# Fitting a minibinder to a TonB C-terminal domain

The site on this Sphingomonadaceae TonB C-terminal domain-containing protein poses a mixed chemical problem: its helices present aromatic rings beside small and polar side chains, with charged groups around the edges. Where should a 76-residue binder offer hydrocarbon, and where a hydrogen bond or charge? All structures and binding outcomes here are computed, not measured.

Target: MITAILLAAQLAGASPMPMPPQDWSALHPLPYSRDPDDGANLSSFVRAEVKAGRCNAATPSPQGYVLKVDLAVLVGAGGQPKRVVPRAIACPSVEQYAAGLVSSMARGNIAPGVADIDTWYRTSLTFSWSA

Starting binder: QHEKLTEEEKEEILKAKRKQYYEIFKDLKKEVSKEEVIKQLGYHFEHLFYNILGDNITEEEKEKFKKEVYELLFNN

Predicted complex (target, then binder):
């Protein structure tokens, strides 16, 4: 019964949590206090998903391939991320991975004083690999 | 920040995610090291625990779930 309520909210597109605005161009960039670790090999999961045919969102580049994931981050009072929402690119596994990366990079790492009230910011991750 | 979940609702989410992670990683684990699989799973766990479940999951439950996923992937 209650599990069905959660699933029905997802199916109907309704959410009990705030959603980011449709237009992210007005959102300020998420202000990291320390530069995020670019992490060697962070792109390997994304490359594997594209190679397996589970994701068609990569585009060619002179160096190989690029895949960008845009994300909205809700930052609450106290400067902690409350919600990370990836923009859908028809690659659920890559979207989930990117959201987890941003959550990890942002926790305890948002510039002080920026979030007196719950505020949406934007950020992105760019994955790249050689052909 | 998330709606309070019943134990049944939480278990359905965890069951679904356990299956999903197995399906995602069953082939990848053949191509990269166990350490790399654990690292990449860590980011999926971060999304599940922080962005989906929030306060509905305890630290003890997180550790139990991670152990179950690792056993599913590496004891087969």
């Amino acid at each position: 019964m209650i599990t069905a309520i959660l699933l029905a909210a997802q199916l109907a597109g309704a959410s009990p949590m705030p959603m980011p605005p449709q237009d992210w161009s007005a959102l300020h960039p998420l202000p990291y206090s320390r530069d995020p670790d670019d992490g060697a090999n962070l792109s390997s999961f994304v490359r594997a998903e594209v190679k397996a045919g589970r994701c068609n969102a990569a585009t060619p580049s002179p160096q190989g391939y690029v895949l960008k994931v845009d994300l909205a981050v809700l930052v609450g009072a106290g400067g902690q991320p409350k919600r990370v929402v990836p923009r859908a690119i028809a690659c659920p596994s890559v979207e989930q991975y990117a959201a987890g990366l941003v959550s990890s990079m942002a926790r305890g790492n948002i510039a002080p004083g920026v979030a007196d009230i719950d505020t949406w910011y934007r950020t992105s991750l760019t994955f790249s690999w050689s052909a | 920040q998330h709606e309070k979940l019943t134990e049944e609702e939480k278990e359905e989410i965890l069951k679904a995610k356990r299956k999903q992670y197995y399906e995602i990683f069953k082939d990848l684990k053949k191509e990269v090291s166990k350490e790399e699989v654990i690292k990449q799973l860590g980011y999926h766990f971060e999304h599940l625990f922080y962005n989906i479940l929030g306060d509905n999951i305890t630290e003890e439950e997180k550790e139990k779930f991670k152990k179950e996923v690792y056993e599913l992937l590496f004891n087969n």

In the starting model, the binder's first helix rests Ile24, Phe25 and Leu28 against target Phe45. Its second helix runs from target Phe45 and Tyr97 toward Val84 and Arg107. Each trial makes one or two swaps in the running best, initially this starting binder.

## Trial 1: histidine 2 to tryptophan, histidine 47 to asparagine

Is this variant's predicted binding stronger or weaker?

Prediction: Stronger, and both swaps carry forward. Binder His2 only grazes the target, and tryptophan finds no lasting contact. Asn47, in the second helix, lies against target Gln96 and Ala99 as histidine did. The pose shifts and polar contacts rearrange, including a new salt bridge from binder Glu31 to target Arg47. Neither swap can be credited alone.

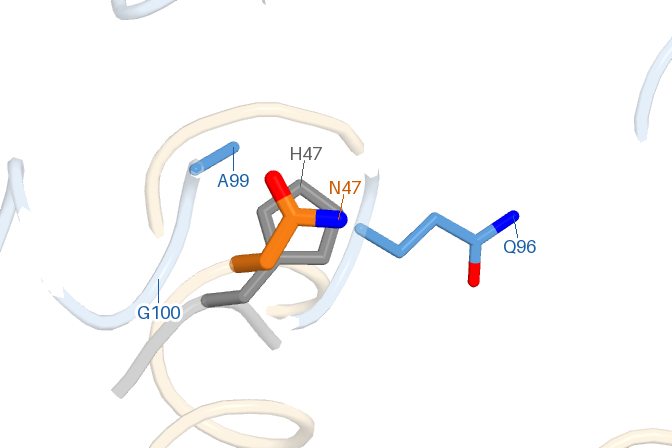
Histidine 47 to asparagine by target Gln96, Ala99 and Gly100, with the old side chain gray, the new orange and the target blue. The close-ups each come from a single predicted structure, whose polar contacts are dashed; the discussion ignores those that don't recur across predictions.

## Trial 2: glutamate 46 to glycine

Is this swap tolerated without loss of predicted affinity?

Prediction: No, much is lost. In the second helix, binder Glu46 covers target Gly100, Ser103 and Ser104 and pairs with Arg107. With glycine, no reliable pose emerges. Removing the side chain altogether may both empty this patch and loosen the helix.

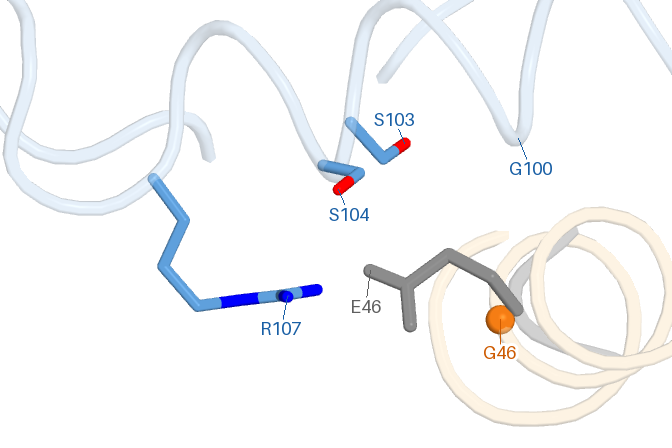
Glutamate 46 to glycine by target Gly100, Ser103, Ser104 and Arg107.

## Trial 3: histidine 44 to phenylalanine

How does modelled binding shift, if at all?

Prediction: Sharply upward, giving a new running best. Binder His44, in the second helix, touches target Phe45, Ser93 and Tyr97; phenylalanine keeps these and adds Gln96. A nonpolar ring probably suits the aromatic neighbors better and is easier to bury than imidazole. The gain comes despite binder Glu31 losing its salt bridges.

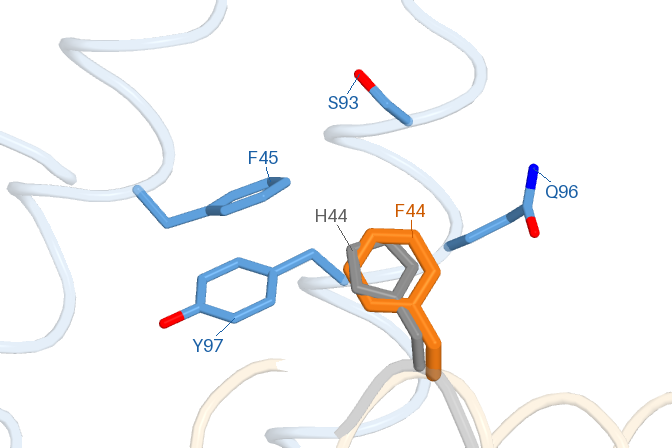
Histidine 44 to phenylalanine by target Phe45, Ser93, Gln96 and Tyr97.

## Trial 4: asparagine 51 to glutamine, leucine 53 to asparagine

Stronger or weaker: which describes the expected binding?

Prediction: Far weaker. Binder Asn51 hydrogen-bonds to the backbone of target Val84, in a strand, while Leu53 just brushes target Leu11. Neither replacement holds a contact. Glutamine may be too long for that bond, though losing leucine could also unsettle the second helix.

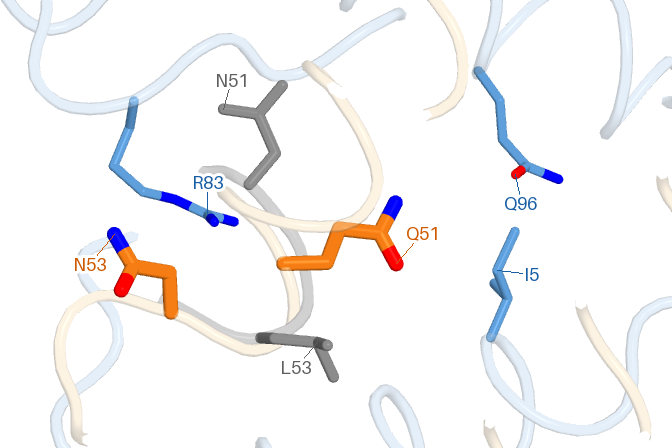
Asparagine 51 to glutamine and leucine 53 to asparagine, with target Ile5, Arg83 and Gln96 and the old binder overlaid on the new pose.

## Trial 5: glutamine 1 to phenylalanine, phenylalanine 25 to asparagine

Does predicted affinity survive these swaps?

Prediction: No, it falls steeply. The pose moves, and the binder's first residue trades target Pro16 for Ala9. Binder Phe25 leans on target Phe45, a contact asparagine gives up. Losing that ring pairing is a plausible cause, but is not tested alone.

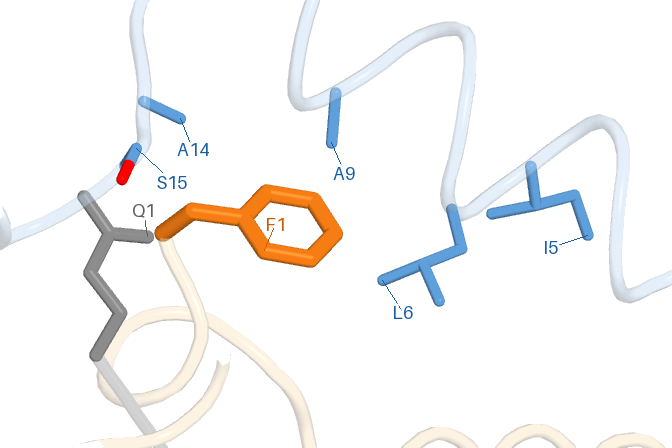
Glutamine 1 to phenylalanine by target Leu6, Ala9 and Ala14, with the old binder overlaid on the new pose.

## Trial 6: tyrosine 21 to proline, asparagine 47 to aspartate

Which way, if any, does computed binding move?

Prediction: Far downward, with no dependable pose. Binder Tyr21 scarcely reaches target Gln96, but proline there could break the first helix. Aspartate 47 brings a charge to where asparagine meets target Gln96 and Ala99, neither of which can balance it. Either swap could be responsible.

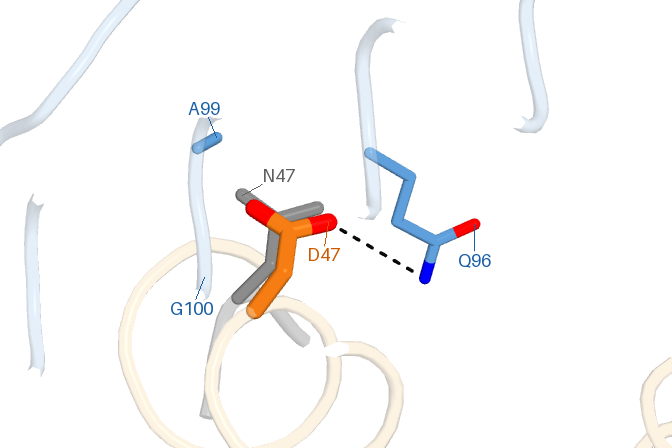
Asparagine 47 to aspartate by target Gln96, Ala99 and Gly100.

## Trial 7: glutamate 46 to glutamine, asparagine 51 to tyrosine

Is modelled binding stronger or weaker with this pair?

Prediction: Much weaker, and the binder cannot be placed with confidence. Glutamine removes the charge facing target Arg107, while tyrosine replaces the small amide bonded to target Val84. The bulky ring may not fit, but the two effects cannot be separated.

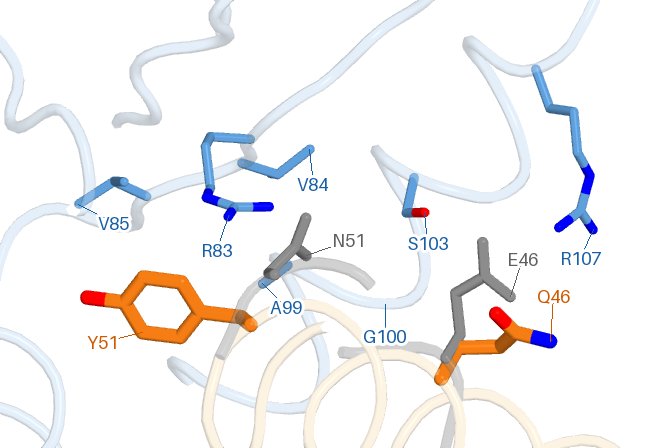
Asparagine 51 to tyrosine and glutamate 46 to glutamine by target Val84, Ser103 and Arg107.

## Trial 8: glutamate 12 to arginine

Is this charge reversal tolerated without loss of predicted affinity?

Prediction: Yes, with affinity about unchanged. Binder Glu12, in the first helix, only skims target Ala4, and arginine finds no steady partner, so charge seems to matter little here. The running best stays.

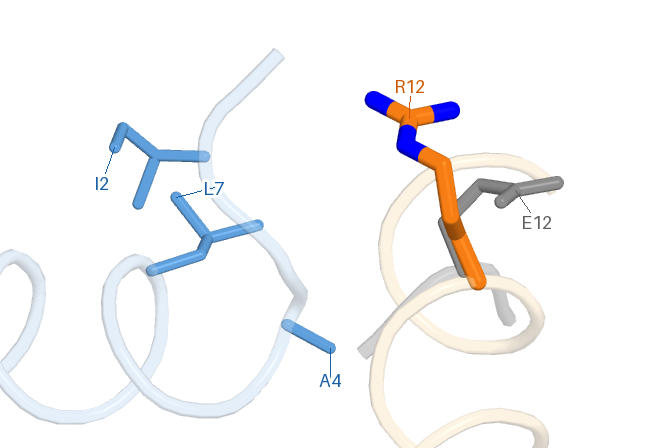
Glutamate 12 to arginine near target Ile2, Ala4 and Leu7.

## Trial 9: isoleucine 24 to alanine, asparagine 51 to leucine

How does expected binding respond, if at all?

Prediction: It shifts downward. Shortening binder Ile24 keeps target Phe45 but releases Ser93. Leucine 51 spreads over target Arg83, Val84, Ala99 and Ser103, yet cannot make asparagine's backbone hydrogen bond. The wider contact apparently fails to repay what the pair gives up.

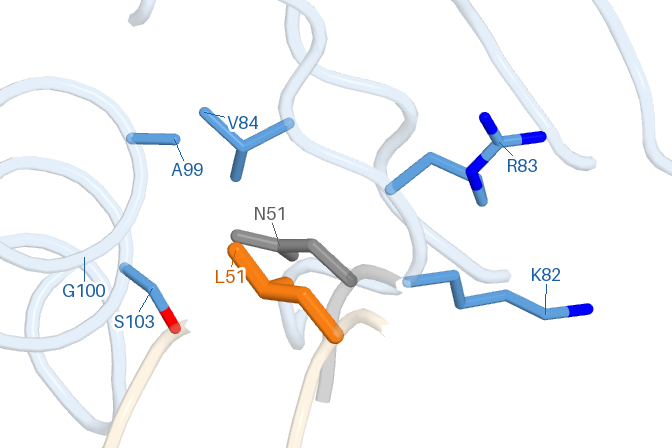
Asparagine 51 to leucine by target Arg83, Val84, Ala99 and Ser103.

## Trial 10: tryptophan 2 to phenylalanine, glutamine 40 to proline

Which word fits the predicted binding, stronger or weaker?

Prediction: Stronger, and both swaps join the running best. Binder Phe2 settles against target Arg83, where tryptophan had no stable partner. Proline 40 gives up glutamine's hydrogen bond to target Tyr97 but lies against both Tyr97 and Phe45. Proline often suits aromatic faces and the early part of a helix, as here. The pose also shifts, and binder Lys17 bonds to target Gln96, so the credit cannot be divided.

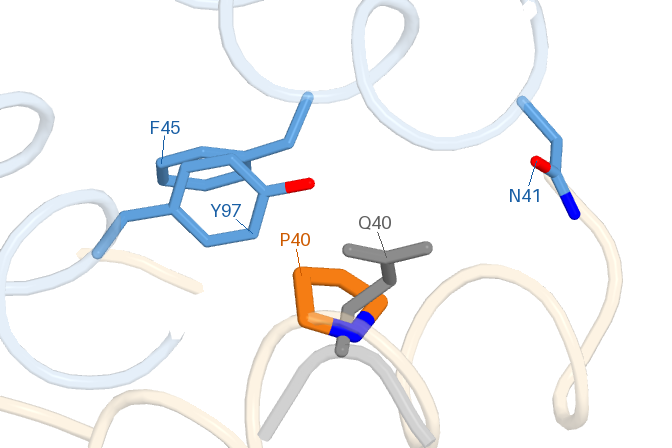
Glutamine 40 to proline by target Asn41, Phe45 and Tyr97.

## Trial 11: leucine 28 to aspartate, asparagine 51 to valine

Are these swaps tolerated without loss of modelled affinity?

Prediction: No, affinity is lost. Binder Leu28 sits on target Phe45; aspartate leaves it, pairing with Arg54 but approaching the like-charged Glu49. Valine 51 touches target Pro81 through Val84 and Ser103 without the backbone hydrogen bond, and the pose changes. Either swap may contribute.

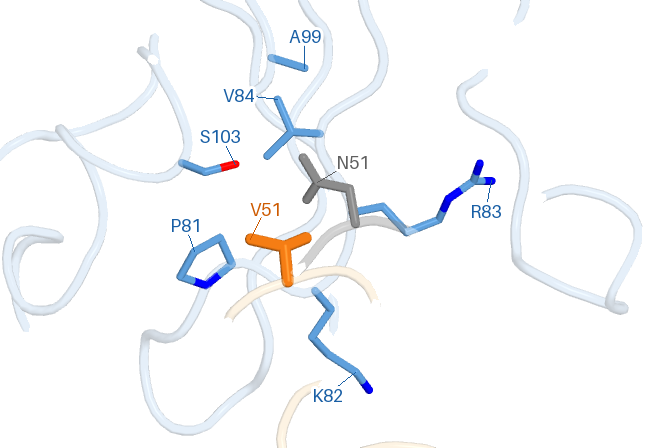
Asparagine 51 to valine by target Pro81, Lys82, Arg83, Val84 and Ser103.

## Trial 12: glutamate 3 to proline, tyrosine 70 to leucine

Does computed binding shift with this pair?

Prediction: Not appreciably, so the running best stays. In the binder's opening loop, position 3 exchanges target Ser15 and Pro16 for Met17, apparently an even trade. Position 70, in the third helix, has no sustained target contact either way.

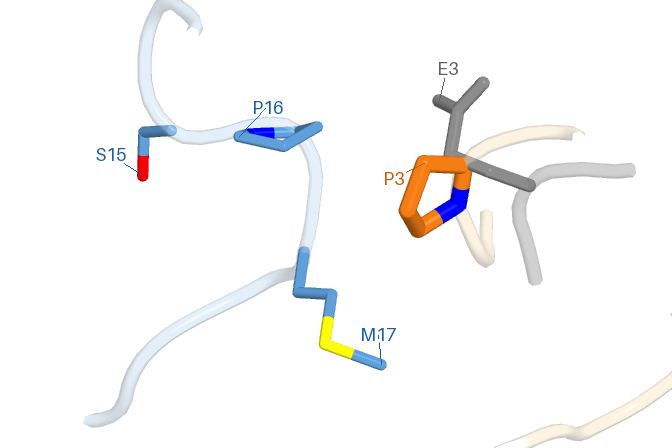
Glutamate 3 to proline by target Ser15, Pro16 and Met17.

## Trial 13: glutamate 46 to threonine

Is binding expected to be stronger or weaker?

Prediction: Neither; about equal, and the swap is not kept. Binder Thr46 retains target Gly100 but loses Ser103, Ser104 and the Arg107 salt bridge. That ion pair therefore looks dispensable in this design.

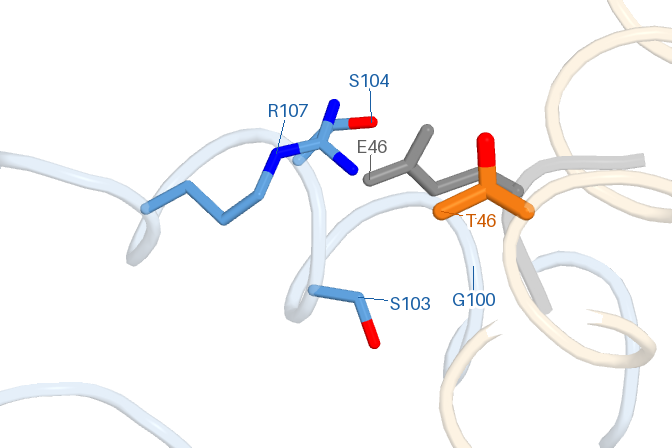
Glutamate 46 to threonine by target Gly100, Ser103, Ser104 and Arg107.

## Trial 14: glutamate 46 to arginine

Does predicted affinity withstand this swap?

Prediction: Yes, essentially unchanged, and Glu46 stays. Binder Arg46 touches only target Ser104, with no salt bridge to Arg107. Since either charge serves, glycine's result more likely reflects having no side chain, and trial 7's may owe more to tyrosine 51, although both used earlier designs.

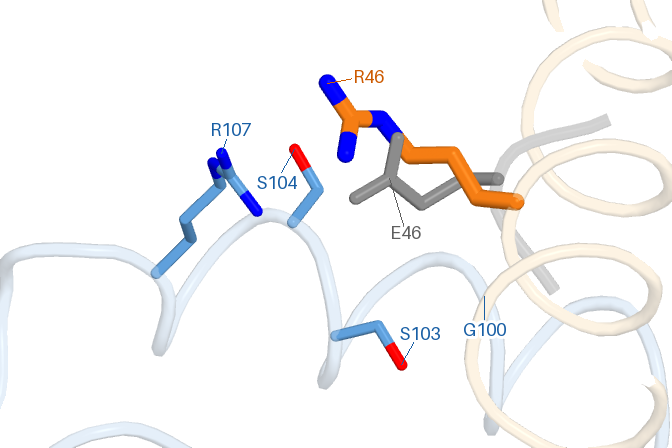
Glutamate 46 to arginine by target Gly100, Ser103, Ser104 and Arg107.

## Trial 15: phenylalanine 25 to tyrosine

What shift, if any, appears in modelled binding?

Prediction: A downward one. Binder Tyr25 still meets target Phe45, while binder Glu46 slips off target Ser103. The contacts do not clearly explain the loss; the added hydroxyl may be costly to bury.

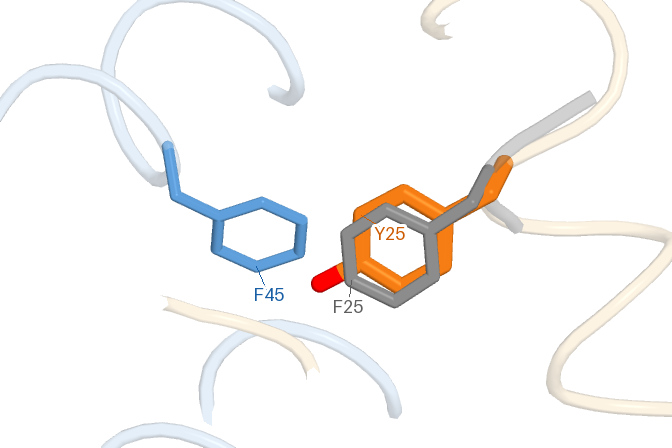
Phenylalanine 25 to tyrosine by target Phe45.

## Trial 16: tyrosine 21 to phenylalanine

Stronger or weaker: what is predicted for binding?

Prediction: Neither, so the running best stands. Both binder rings make only glancing contact with target Gln96, suggesting that this hydroxyl contributes little.

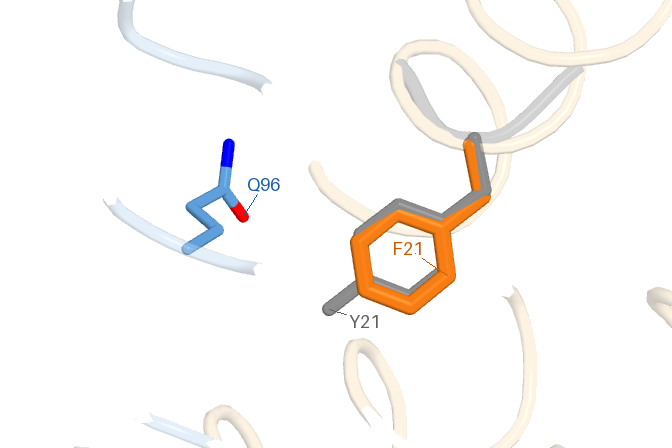
Tyrosine 21 to phenylalanine near target Gln96.

## Trial 17: lysine 17 to histidine, asparagine 47 to leucine

Is the pair tolerated without loss of expected affinity?

Prediction: Yes, affinity holds about level, and neither swap is adopted. Binder His17 drops lysine's hydrogen bond to target Gln96, while Leu47 touches Gln96 as well as the Ala99 that asparagine reaches. Both swaps may be harmless, or their effects may cancel.

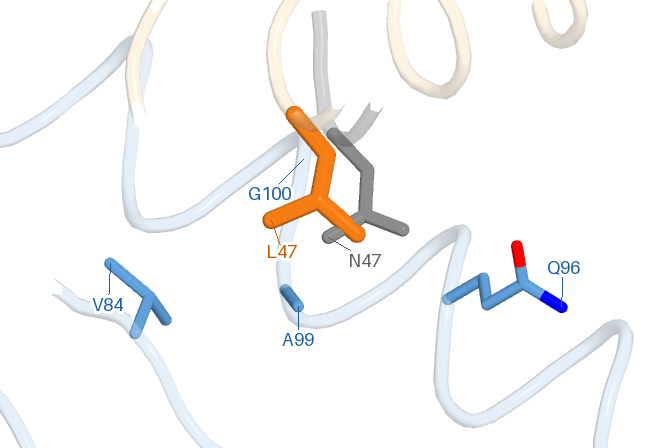
Asparagine 47 to leucine by target Val84, Gln96, Ala99 and Gly100.

## Trial 18: glutamate 3 to isoleucine, phenylalanine 44 to tyrosine

In which direction, if any, does computed binding go?

Prediction: Downward. Binder Ile3 loosens glutamate's contact with the target loop around Pro16. Tyr44 keeps phenylalanine's neighbors and adds a hydrogen bond to the backbone of target Ser93. That bond may not repay the cost of burying a hydroxyl, though the position 3 swap could also be responsible.

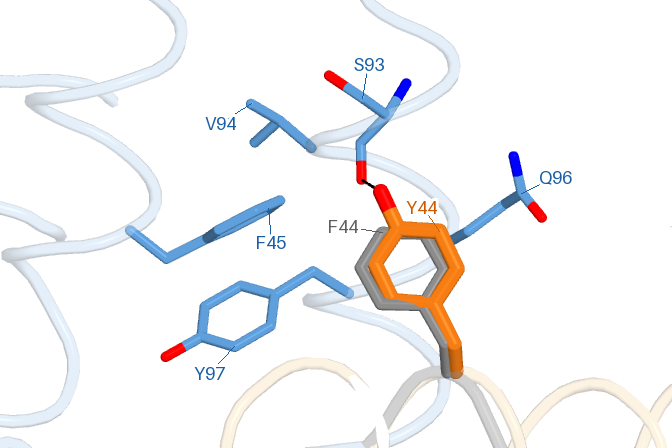
Phenylalanine 44 to tyrosine by target Phe45, Ser93, Gln96 and Tyr97.

## What this target wants from a binder

The overall best comes from trial 10. It differs from the start by Phe2, Pro40, Phe44 and Asn47, and is predicted to bind far better, with a confidently modelled interface.

Final binder: QFEKLTEEEKEEILKAKRKQYYEIFKDLKKEVSKEEVIKPLGYFFENLFYNILGDNITEEEKEKFKKEVYELLFNN

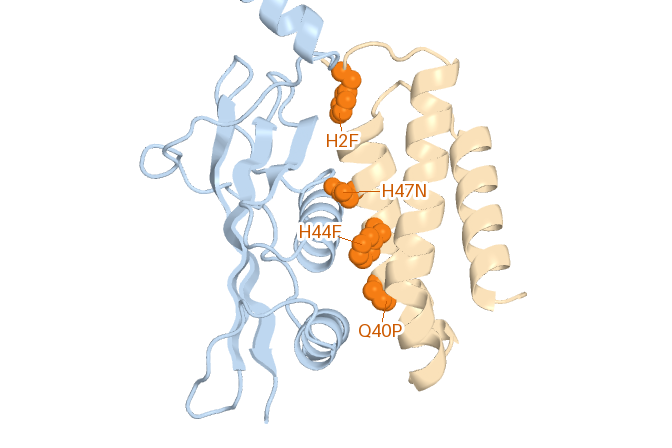
The final complex, target pale blue and binder pale orange, with side chains that differ from the start as orange spheres.

The predictions favor a nonpolar cover for target Phe45 and Tyr97. Binder Phe44 is the best-supported choice, surrounded by Ile24, Phe25, Leu28, Pro40 and the unvaried Tyr43. Toward the target's strand, they favor the short amide of Asn51, bonded to the Val84 backbone: every variant replacing it fares worse, though each carries a second swap.

Binder position 46 accepts glutamate, threonine or arginine, and position 47 appears to accept asparagine or leucine. Positions 12 and 70 seem forgiving. The predictions argue against glycine at 46 and tyrosine at 25 and, less certainly, against proline at 21, aspartate at 47, and shrinking or adding polarity to the side chains around target Phe45.